Study guide: an antibody against a Streptococcus acetyltransferase

The target is an acetyltransferase from Streptococcus, possibly one domain of it: MDKQAHSENQITLLALLNDEIAGIVNITADQRKRVQHIGDLFIVIGKKYWNNGLGSLLLEEVVEWAQASGILRRLQLTVQTRNQAAVHLYQKNGFVIEGRQDRGAYIEEGKFIDVYLMGRLID
The starting binder is an antibody Fv with a heavy chain (HC) and a light chain (LC): VH: QVQLQQSGAELVKPGASVKISCKASGVNFMASLINWVKQRPGKGLEWIGQILLFIGVTNYNGKFKGKATLTADKSSSTAYMQLSSLSSEDSAVYFCARWDLESESIAMDYWGQGTSVTVSS VL: DIQMTQTTSSLSASLGDRVTISCRASQDISNYLNWYQQKPDGTVKLLIYYASNLQSGVPSRFSGSGSGTDYSLTISNLEQEDIATYFCQQDYKSPYTFGGGTKLEIK

Computed backbone of the complex, before any changes:
Amino acid sequence: MDKQAHSENQITLLALLNDEIAGIVNITADQRKRVQHIGDLFIVIGKKYWNNGLGSLLLEEVVEWAQASGILRRLQLTVQTRNQAAVHLYQKNGFVIEGRQDRGAYIEEGKFIDVYLMGRLID
Amino acid sequence: QVQLQQSGAELVKPGASVKISCKASGVNFMASLINWVKQRPGKGLEWIGQILLFIGVTNYNGKFKGKATLTADKSSSTAYMQLSSLSSEDSAVYFCARWDLESESIAMDYWGQGTSVTVSS
Amino acid sequence: DIQMTQTTSSLSASLGDRVTISCRASQDISNYLNWYQQKPDGTVKLLIYYASNLQSGVPSRFSGSGSGTDYSLTISNLEQEDIATYFCQQDYKSPYTFGGGTKLEIK
């Protein structure tokens, strides 16, 4: 697992399997004092590697990094309501559904999907 | 809409280096791998390697290690391939092609137009 | 490295024909097999991914089949625009290798 910290509140983690890029997790954050404590989380796992626990591993690692940051007090994300596997993964890692946005994302030719807004506090 | 725009044709001398570009638009650069593929006249396709636009991590075909160097500029969503110590064997059309880790098609679904490199004395 | 073999390097057929192009892998690739079309002008596009899935925007006369080491691309009701070279490619294991290509001509 390769790590690259971009600042005190931003990081990217990579999973490499057999020289292939298997997964990415990233926290982006604003540098302004009023909101620098909020990390926006992005995770993608290549389809070939689904159901191998890789998503959980990456999420656990990035949450641990965020807890040690001294700056981050909240992680947040959006996830398609239909992606129940991802929702369960986030809930297992302490994220809670804080809201729902109907038509929260555009995916193709006039189609919209509903999303959950999920957050986790860091103390 | 995904588009990959490659730099123009190159005519170079043996022993020189060349750097060709692939500008990707309409992509999620955080999940986008840009692949490079070589095609010599009358020959098949050879996968050279790939680079993750977001952080520049690479995976090379061992056959092209030392020949090709892949880099990326995330601010412009542009991937580059430098070919070194050029010889006639390097005369080919070089394609870039997008592989998105989130895409349902787990394949190179969008291709650039190709860049012709001709090595001549 | 996984070797991909297309034993037929060129194929001639008539408009309206059904043609099948074969591809064999040197080991089981678990359906991680893609088909690409390269038109005479050099442009390349994805036709089939994961052995049998039709890429968006590709005509339904194209289909893919096979498993394990043996895969096929089938074109039914051949049309003039199908003049091209067809490549299989495995993405099971890096390096991602291509077959030698099958050039299709209309007689």
């Amino acid at each position: 697992m390769d790590k690259q910290a971009h600042s005190e509140n931003q990081i990217t983690l990579l999973a490499l399997l057999n020289d292939e890029i298997a997964g990415i997790v990233n926290i982006t954050a604003d540098q302004r004092k009023r909101v620098q404590h909020i990390g926006d989380l992005f995770i993608v796992i290549g389809k070939k590697y689904w159901n191998n626990g890789l998503g959980s591993l990456l999420l656990e690692e990035v949450v641990e990094w965020a807890q040690a940051s001294g700056i981050l007090r909240r992680l947040q994300l959006t996830v398609q309501t239909r992606n129940q596997a991802a929702v369960h993964l986030y809930q297992k890692n302490g994220f809670v559904i804080e809201g729902r946005q109907d038509r929260g994302a555009y995916i193709e030719e006039g189609k919209f999907i509903d999303v959950y807004l999920m957050g986790r506090l860091i103390d | 809409q995904v588009q990959l725009q490659q730099s123009g044709a190159e005519l170079v001398k043996p022993g020189a280096s060349v750097k060709i570009s692939c500008k990707a638009s309409g992509v999620n650069f955080m999940a986008s791998l840009i692949n490079w593929v070589k095609q010599r006249p009358g020959k098949g396709l050879e996968w050279i390697g790939q680079i993750l636009l977001f952080i520049g991590v690479t995976n090379y075909n061992g056959k092209f290690k030392g020949k090709a160097t892949l880099t990326a500029d995330k601010s412009s969503s542009t991937a580059y391939m430098q070919l070194s110590s050029l010889s006639s064997e390097d005369s080919a059309v070089y394609f870039c092609a997008r592989w998105d880790l989130e895409s349902e098609s787990i394949a190179m679904d969008y291709w650039g137009q190709g860049t012709s490199v001709t090595v001549s004395s | 490295d996984i070797q991909m073999t297309q034993t037929t390097s060129s194929l001639s057929a008539s408009l309206g024909d059904r043609v099948t192009i074969s591809c064999r892998a040197s080991q089981d690739i678990s359906n991680y097999l893609n088909w690409y079309q390269q038109k005479p002008d050099g442009t390349v596009k994805l036709l089939i991914y994961y052995a049998s899935n039709l890429q968006s925007g590709v005509p339904s006369r194209f289909s893919g089949s096979g498993s394990g080491t043996d895969y096929s691309l089938t074109i039914s009701n051949l049309e003039q625009e199908d003049i091209a070279t067809y490549f299989c490619q495995q993405d099971y294991k890096s390096p991602y290798t291509f077959g030698g290509g099958t050039k299709l001509e209309i007689k």

Structures and binding outcomes here are all computed; nothing has been measured. Binder residues carry HC or LC, and all other residues belong to the target. Numbering runs sequentially along each chain.

The site is a set of strands offering greasy L14, I21, I24, F42 and V44, with polar T12 and N26 among them. Around these lie charged E20, D19, K47 and K48. In the starting model, HC covers the greasy strands and LC sits over E20 and K48. Each step changes the best design so far, called the parent.

Step 1. Problem: In CDR-H1, HC M30F/A31Y adds two aromatic rings. How does the pair fare? Solution: It ranks far worse in the model, and the parent stays. M30 packs against N26 and F42, while A31 only brushes I24, F42 and V44. With both rings in place the model finds no reliable placement, perhaps because the added bulk is hard to fit. The two swaps cannot be separated.

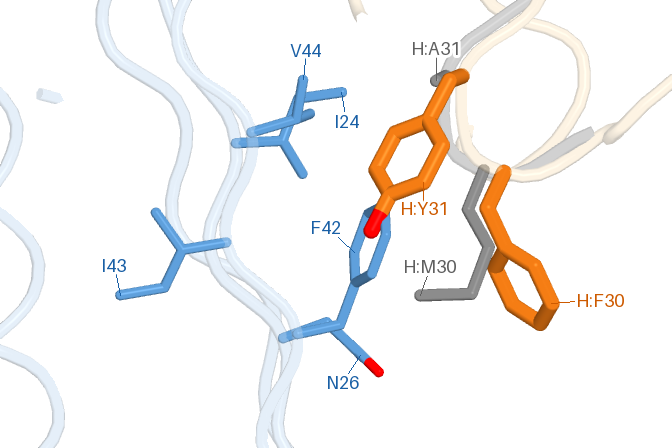
HC M30F/A31Y laid onto the earlier design's pose, with the old side chains gray, the new ones orange and target residues I24, N26, F42, I43 and V44 blue. These views use one predicted model apiece and draw its polar contacts as dashes; some don't hold up in repeat predictions, and the text doesn't count them.

Step 2. Problem: In CDR-H3, HC E102D shortens an acid but keeps its charge. What follows? Solution: Computed binding goes up, and D102 enters the parent. E102 packs on F42 and V44; D102 keeps only V44, while LC S94 gains packing on E20. Fewer contacts at the swap itself do not explain the gain, though the smaller acid may simply fit better.

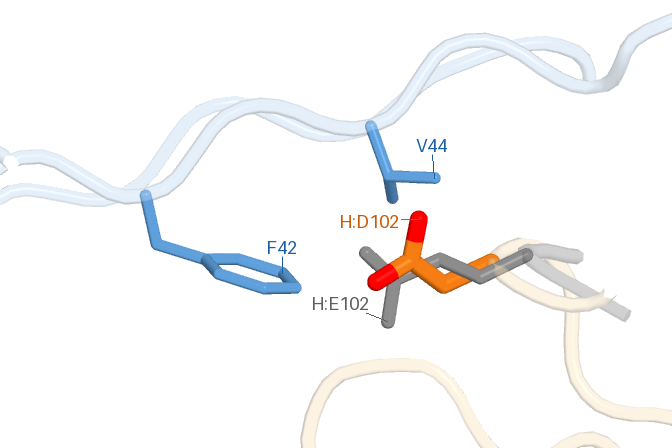
HC E102D beside target residues F42 and V44.

Step 3. Problem: HC N59M/D102N puts a greasy chain in CDR-H2 and removes a charge in CDR-H3. Is the pair tolerated? Solution: It is predicted to be strongly deleterious, so the parent is kept. N59 hydrogen-bonds to the backbone of D19 and packs on it, and D102 packs on V44. The variant has no dependable pose. Methionine's side chain cannot replace the amide's hydrogen bond, which may contribute, but the loss of charge at 102 may matter too.

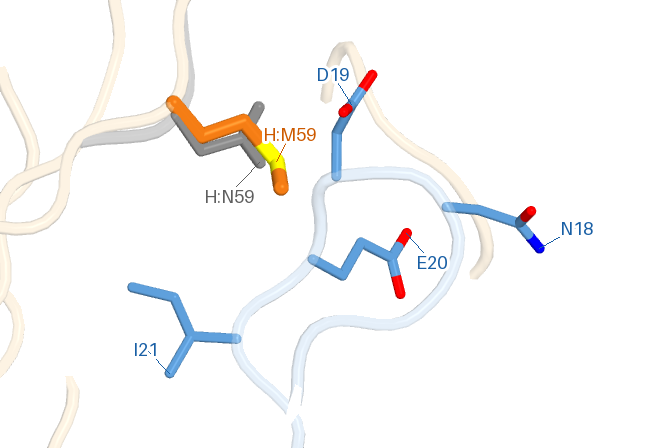
HC N59M laid onto the earlier design's pose, near target residues N18, D19, E20 and I21.

Step 4. Problem: LC Y92A/Y96H trims two CDR-L3 tyrosines. Does the loop still serve? Solution: The variant scores below the parent, which is retained. Y92 gives a backbone hydrogen bond to K48, whereas A92 makes only slight contact with K48 and E20. Y96 packs on E20; H96 hydrogen-bonds to it instead. The likely cost is lost aromatic bulk, shared between the two positions in a way this step cannot resolve.

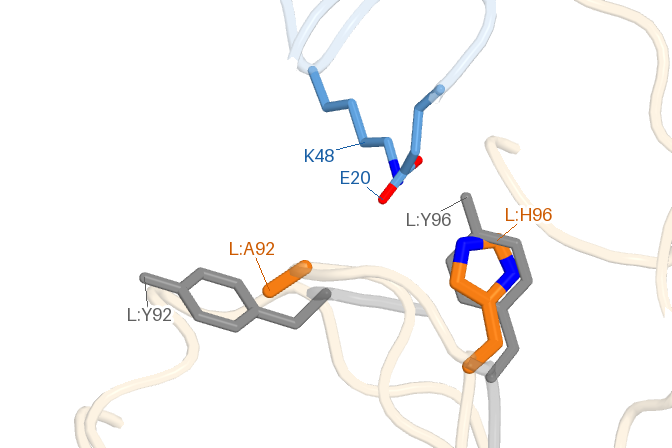
LC Y92A/Y96H beside target residues E20 and K48.

Step 5. Problem: HC L52F/I55G/L101Y with LC Y32F changes four CDR positions. What is the net effect? Solution: The combination ranks far lower by prediction and is dropped. Yet many contacts grow: F52 adds L14 to I24, Y101 gains I21 and G46 plus a hydrogen bond to the backbone of I21, and F32 adds K47 to K48. M30 also reaches T28, and F54 reaches H6. The exception is G55, which swaps packing on T12 and L14 for a backbone hydrogen bond to Q4. That lost side chain may hurt, but the contacts do not settle it.

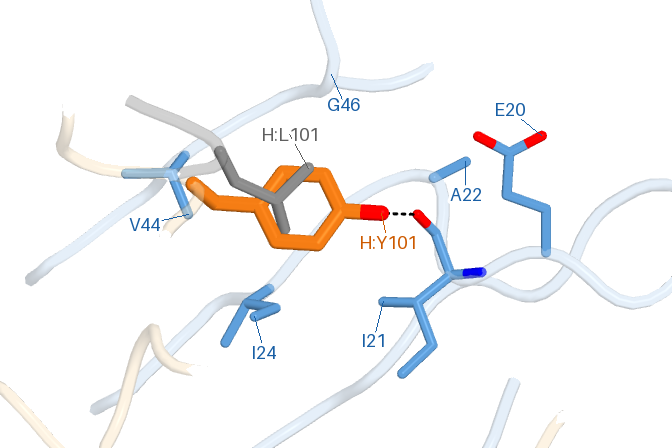
HC L101Y beside target residues E20, I21, A22, I24, V44 and G46.

Step 6. Problem: HC L101H in CDR-H3 joins LC Y32F in CDR-L1. Can histidine stand in for leucine? Solution: Computed binding goes down sharply, and the parent stands. L101 packs on I24 and V44, and LC Y32 on K48; the variant gives no trustworthy pose for either replacement. A more polar side chain probably suits those greasy neighbors poorly, although Y32F could share the blame.

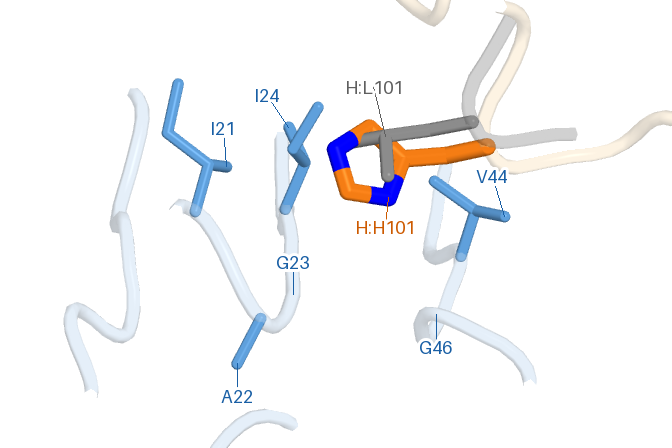
HC L101H beside target residues I21, A22, G23, I24, V44 and G46.

Step 7. Problem: HC N59G/E104D strips one side chain and shortens an acid. Which contacts survive? Solution: The pair is predicted to be deleterious and is not carried forward. D104 keeps the salt bridge that E104 makes with K47. G59, however, loses both the hydrogen bond to the D19 backbone and the packing on D19. Glycine has no side chain to offer, so position 59 is the likelier source of the loss, though not a proven one.

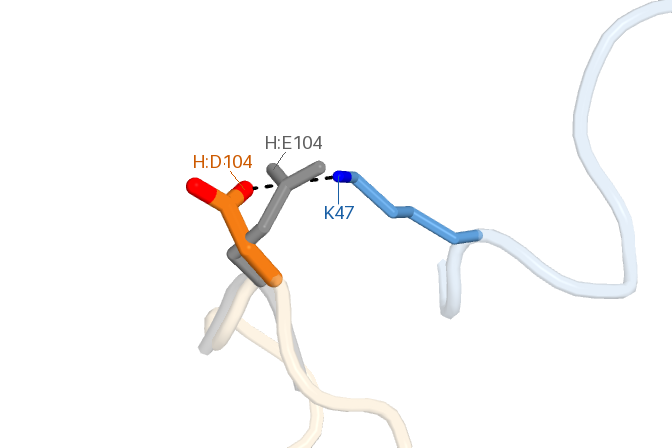
HC E104D beside target residue K47.

Step 8. Problem: HC F54Y/D102I adds a hydroxyl in CDR-H2 and turns an acid greasy in CDR-H3. Does the binder hold its place? Solution: It does not: the pose shifts, and the variant ranks far worse by prediction, leaving the parent unchanged. F54 leaves T12 and N26, and Y54 lands on F42. D102 packs on V44, but I102 packs on W50. L101 gains G46 and a backbone hydrogen bond to K47, and LC S94 gains D19 but loses its backbone hydrogen bond to E20. M30 and V57 lose packing on N26 and I21. Losing the charge at 102 may contribute.

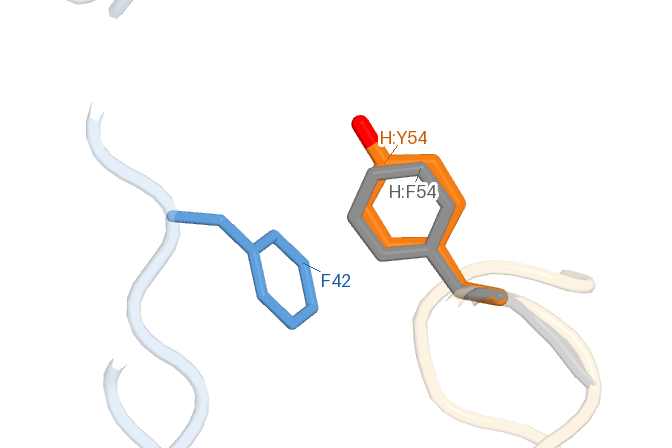
HC F54Y beside target residue F42, with the old binder laid onto the new pose.

Step 9. Problem: HC M30K/V57T makes two greasy positions more polar, in CDR-H1 and CDR-H2. Is that affordable? Solution: The double swap scores above the parent in the model and replaces it. M30 packs on N26 and F42; K30 keeps F42 and hydrogen-bonds to N26. T57 still packs on L14 and I21, as V57 does. F54 gains I24, and LC Y96 gains a hydrogen bond to E20. A polar partner for N26 plausibly helps, but credit stays with the pair.

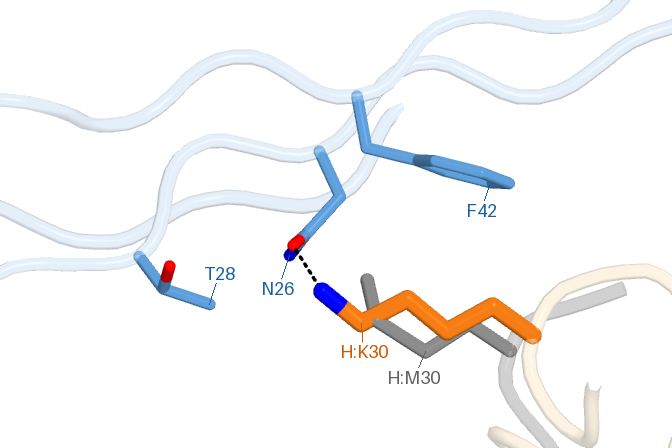
HC M30K beside target residues N26, T28 and F42.

Step 10. Problem: LC Y96V is a lone swap in CDR-L3. What does the tyrosine contribute? Solution: Without it, the design is predicted to bind worse, so Y96 stays. Y96 hydrogen-bonds to E20 and packs on it, while V96 has no lasting target contact. HC N59 also loses its packing on D19. Valine is smaller and its side chain cannot hydrogen-bond, which fits the loss.

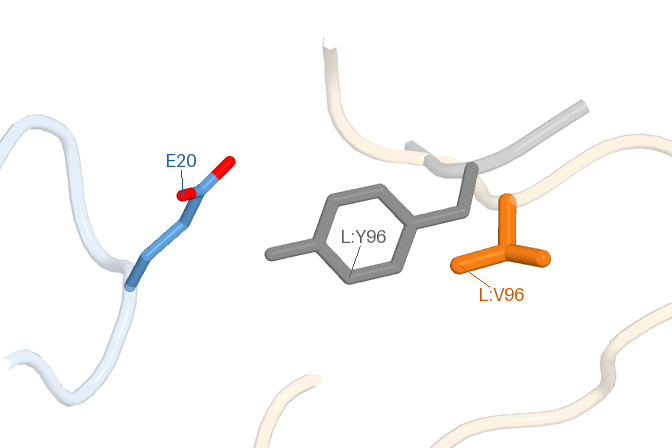
LC Y96V beside target residue E20.

Step 11. Problem: LC Y92D, again alone, trades a ring for an acid in CDR-L3. Does K48 notice? Solution: The swap is predicted to be neutral, and the parent is left as it is. Both Y92 and D92 make a backbone hydrogen bond to K48. Since that bond does not come from the side chain, the even result is reasonable.

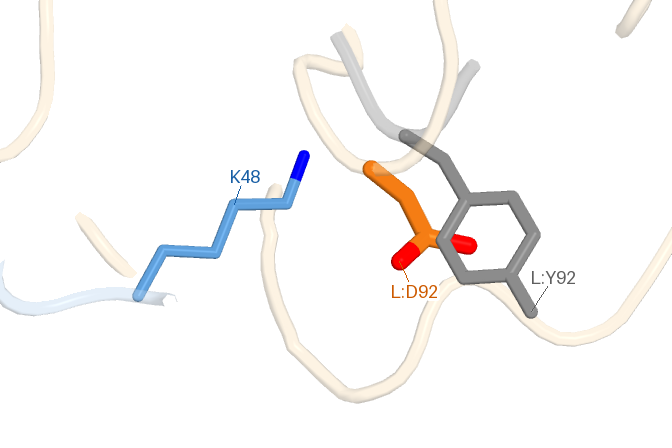
LC Y92D beside target residue K48.

Step 12. Problem: HC S32T/I55T/W99Y is combined with LC Y92D, spanning four CDRs. What do they do together? Solution: Together they rank higher in the prediction, and all four enter the parent. T55 keeps the packing on L14 but loses I55's contact with T12. Neither the old nor the new residue at HC 32 or 99 holds a steady target contact, and D92 keeps the backbone hydrogen bond to K48. The contacts do not explain the gain, and it cannot be assigned to any one swap.

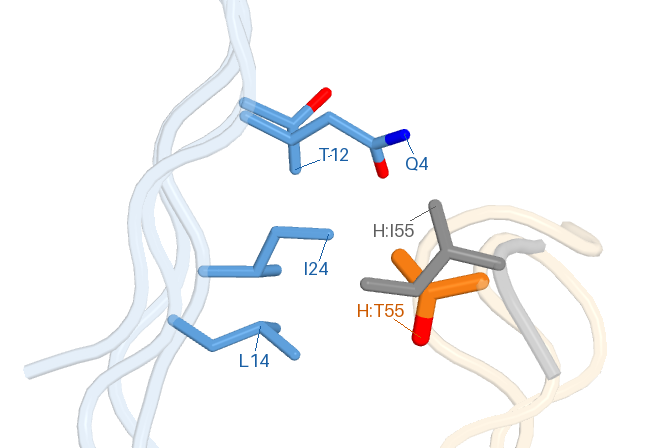
HC I55T beside target residues Q4, T12, L14 and I24.

Step 13. Problem: HC N28L/L33Y/F54L with LC S94N alters both chains. Does the interface keep its grip? Solution: Computed binding goes down, and the parent is kept. Y33 still packs on I21, and L28 loses only a glancing touch on F42. L54 trades I24 for T12 while keeping N26. N94 loses the backbone hydrogen bond and firm packing that S94 gives E20. HC N59 and LC Y96 also lose packing on D19 and E20. New packing by A31 on F42, L52 on I24 and T55 on Q4 does not compensate. The weaker hold on E20 may matter, but four swaps share the result.

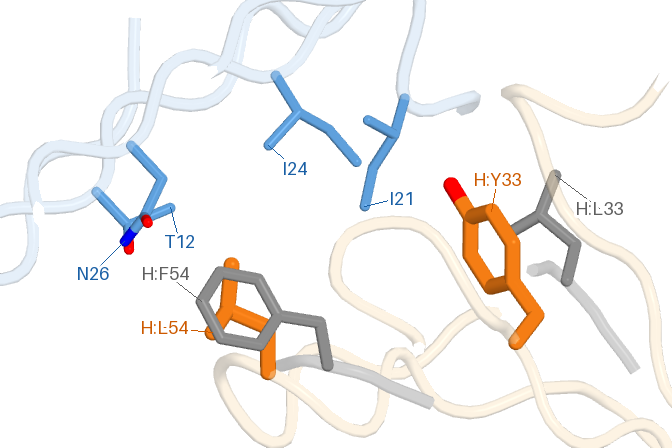
HC F54L/L33Y beside target residues T12, I21, I24 and N26.

Step 14. Problem: HC L52F/D102E comes with LC D91S/Y96W. Do larger side chains help? Solution: The set is predicted to be deleterious and is set aside. F52 packs on L14, I21 and I24, where L52 has only I21, and E102 regains F42 beside V44. S91 keeps D91's backbone hydrogen bond to K48. W96 keeps the hydrogen bond to E20 but not the packing, and L33, T55 and LC S94 lose packing on I21, L14 and E20. The added bulk may disturb its neighbors; no single swap can be blamed.

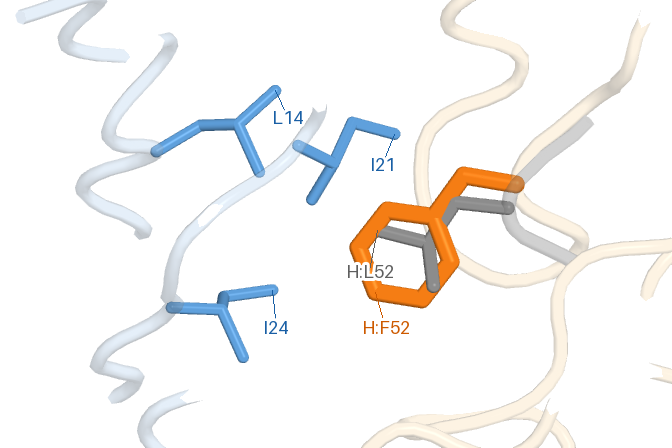
HC L52F beside target residues L14, I21 and I24.

Step 15. Problem: HC K30L in CDR-H1 meets LC S94R in CDR-L3. Is grease at one end and positive charge at the other a good trade? Solution: The pair ranks lower by prediction, so the parent remains. L30 packs on N26 and F42 but gives up K30's hydrogen bond to N26. R94 hydrogen-bonds to the backbones of N18 and D19 and packs on D19 and E20, yet S94's backbone hydrogen bond to E20 is gone. A31, L52 and F54 gain F42, L14 and H6, while L33, F54 and N59 lose I21, I24 and D19. Leucine's inability to hydrogen-bond through its side chain may be part of the cost.

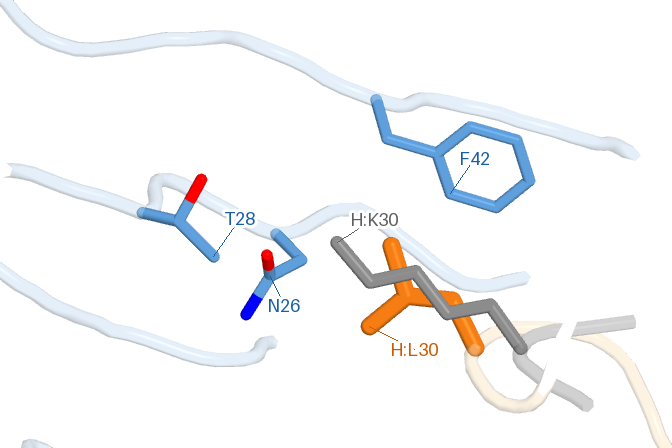
HC K30L beside target residues N26, T28 and F42.

Step 16. Problem: HC A31Y/Q50F places a ring in CDR-H1 and another in CDR-H2. Does more surface mean more binding? Solution: Not here: the variant scores far below the parent in the model and is rejected. Y31 packs on F42 and V44, and F50 on I21, where A31 and Q50 only graze them. L52 and L101 gain I24, but L33 loses I21, L101 loses V44 and LC S94 loses its backbone hydrogen bond to E20. The bulky rings may push neighbors away.

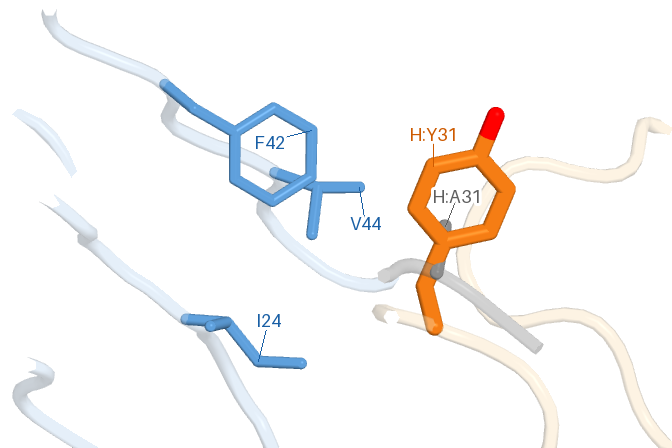
HC A31Y beside target residues I24, F42 and V44.

Step 17. Problem: HC L101Y in CDR-H3 is paired with LC Y96L in CDR-L3. Can one offset the other? Solution: The pair is predicted to be deleterious, and the parent is unchanged. Y101 adds I21 and I24 to V44 and G46, plus a hydrogen bond to the I21 backbone. L52 gains I24, and S103 and E104 gain backbone hydrogen bonds to K47. Against this, L96 has no steady contact, LC S94 loses its backbone hydrogen bond to E20, and L33 and D102 lose I21 and V44. Leucine cannot replace tyrosine's hydrogen bond to E20, a plausible part of the loss.

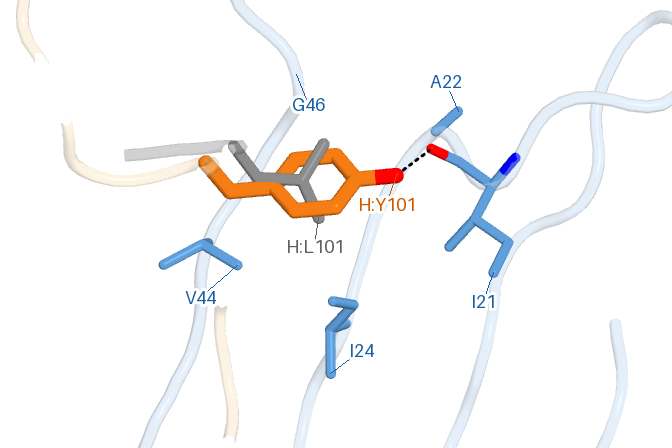
HC L101Y beside target residues I21, A22, I24, V44 and G46.

The best design overall is the one formed in step 12, predicted to bind far better than the start. It carries HC M30K/S32T/I55T/V57T/W99Y/E102D and LC Y92D: VH: QVQLQQSGAELVKPGASVKISCKASGVNFKATLINWVKQRPGKGLEWIGQILLFTGTTNYNGKFKGKATLTADKSSSTAYMQLSSLSSEDSAVYFCARYDLDSESIAMDYWGQGTSVTVSS VL: DIQMTQTTSSLSASLGDRVTISCRASQDISNYLNWYQQKPDGTVKLLIYYASNLQSGVPSRFSGSGSGTDYSLTISNLEQEDIATYFCQQDDKSPYTFGGGTKLEIK

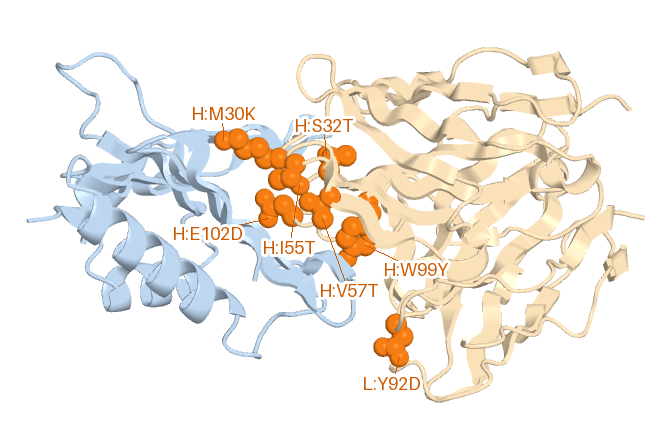
The whole final complex, with the target pale blue, the binder pale orange and the side chains that differ from the start as orange spheres.

What this target wants from a binder, as far as the predictions favor it, is a greasy center with polar edges. At the center, HC L33, L52, F54 and L101 cover I21, I24, V44 and their neighbors. Every replacement tried there loses, though always alongside other swaps. T55 and T57 show that small, partly polar side chains can still pack on L14 and I21.

At the edges, polar contacts matter. The predictions favor K30, which reaches N26 while packing on F42, and N59, which holds the D19 backbone. They also favor a short acid at HC 102: E102D is the one swap there tested alone, and it gains. On LC, Y96 is the best-supported position, since Y96V loses by itself, and S94 adds a backbone hydrogen bond to E20. Position 92 is more forgiving, as Y92D alone is neutral.

The predictions advise against extra aromatic bulk at HC 31, loss of the side chain at HC 59 and loss of the charge at HC 102, although each was tested only in combination. They also warn against counting contacts: several losing variants gain packing in one place while loosening the hold on E20 or I21 elsewhere.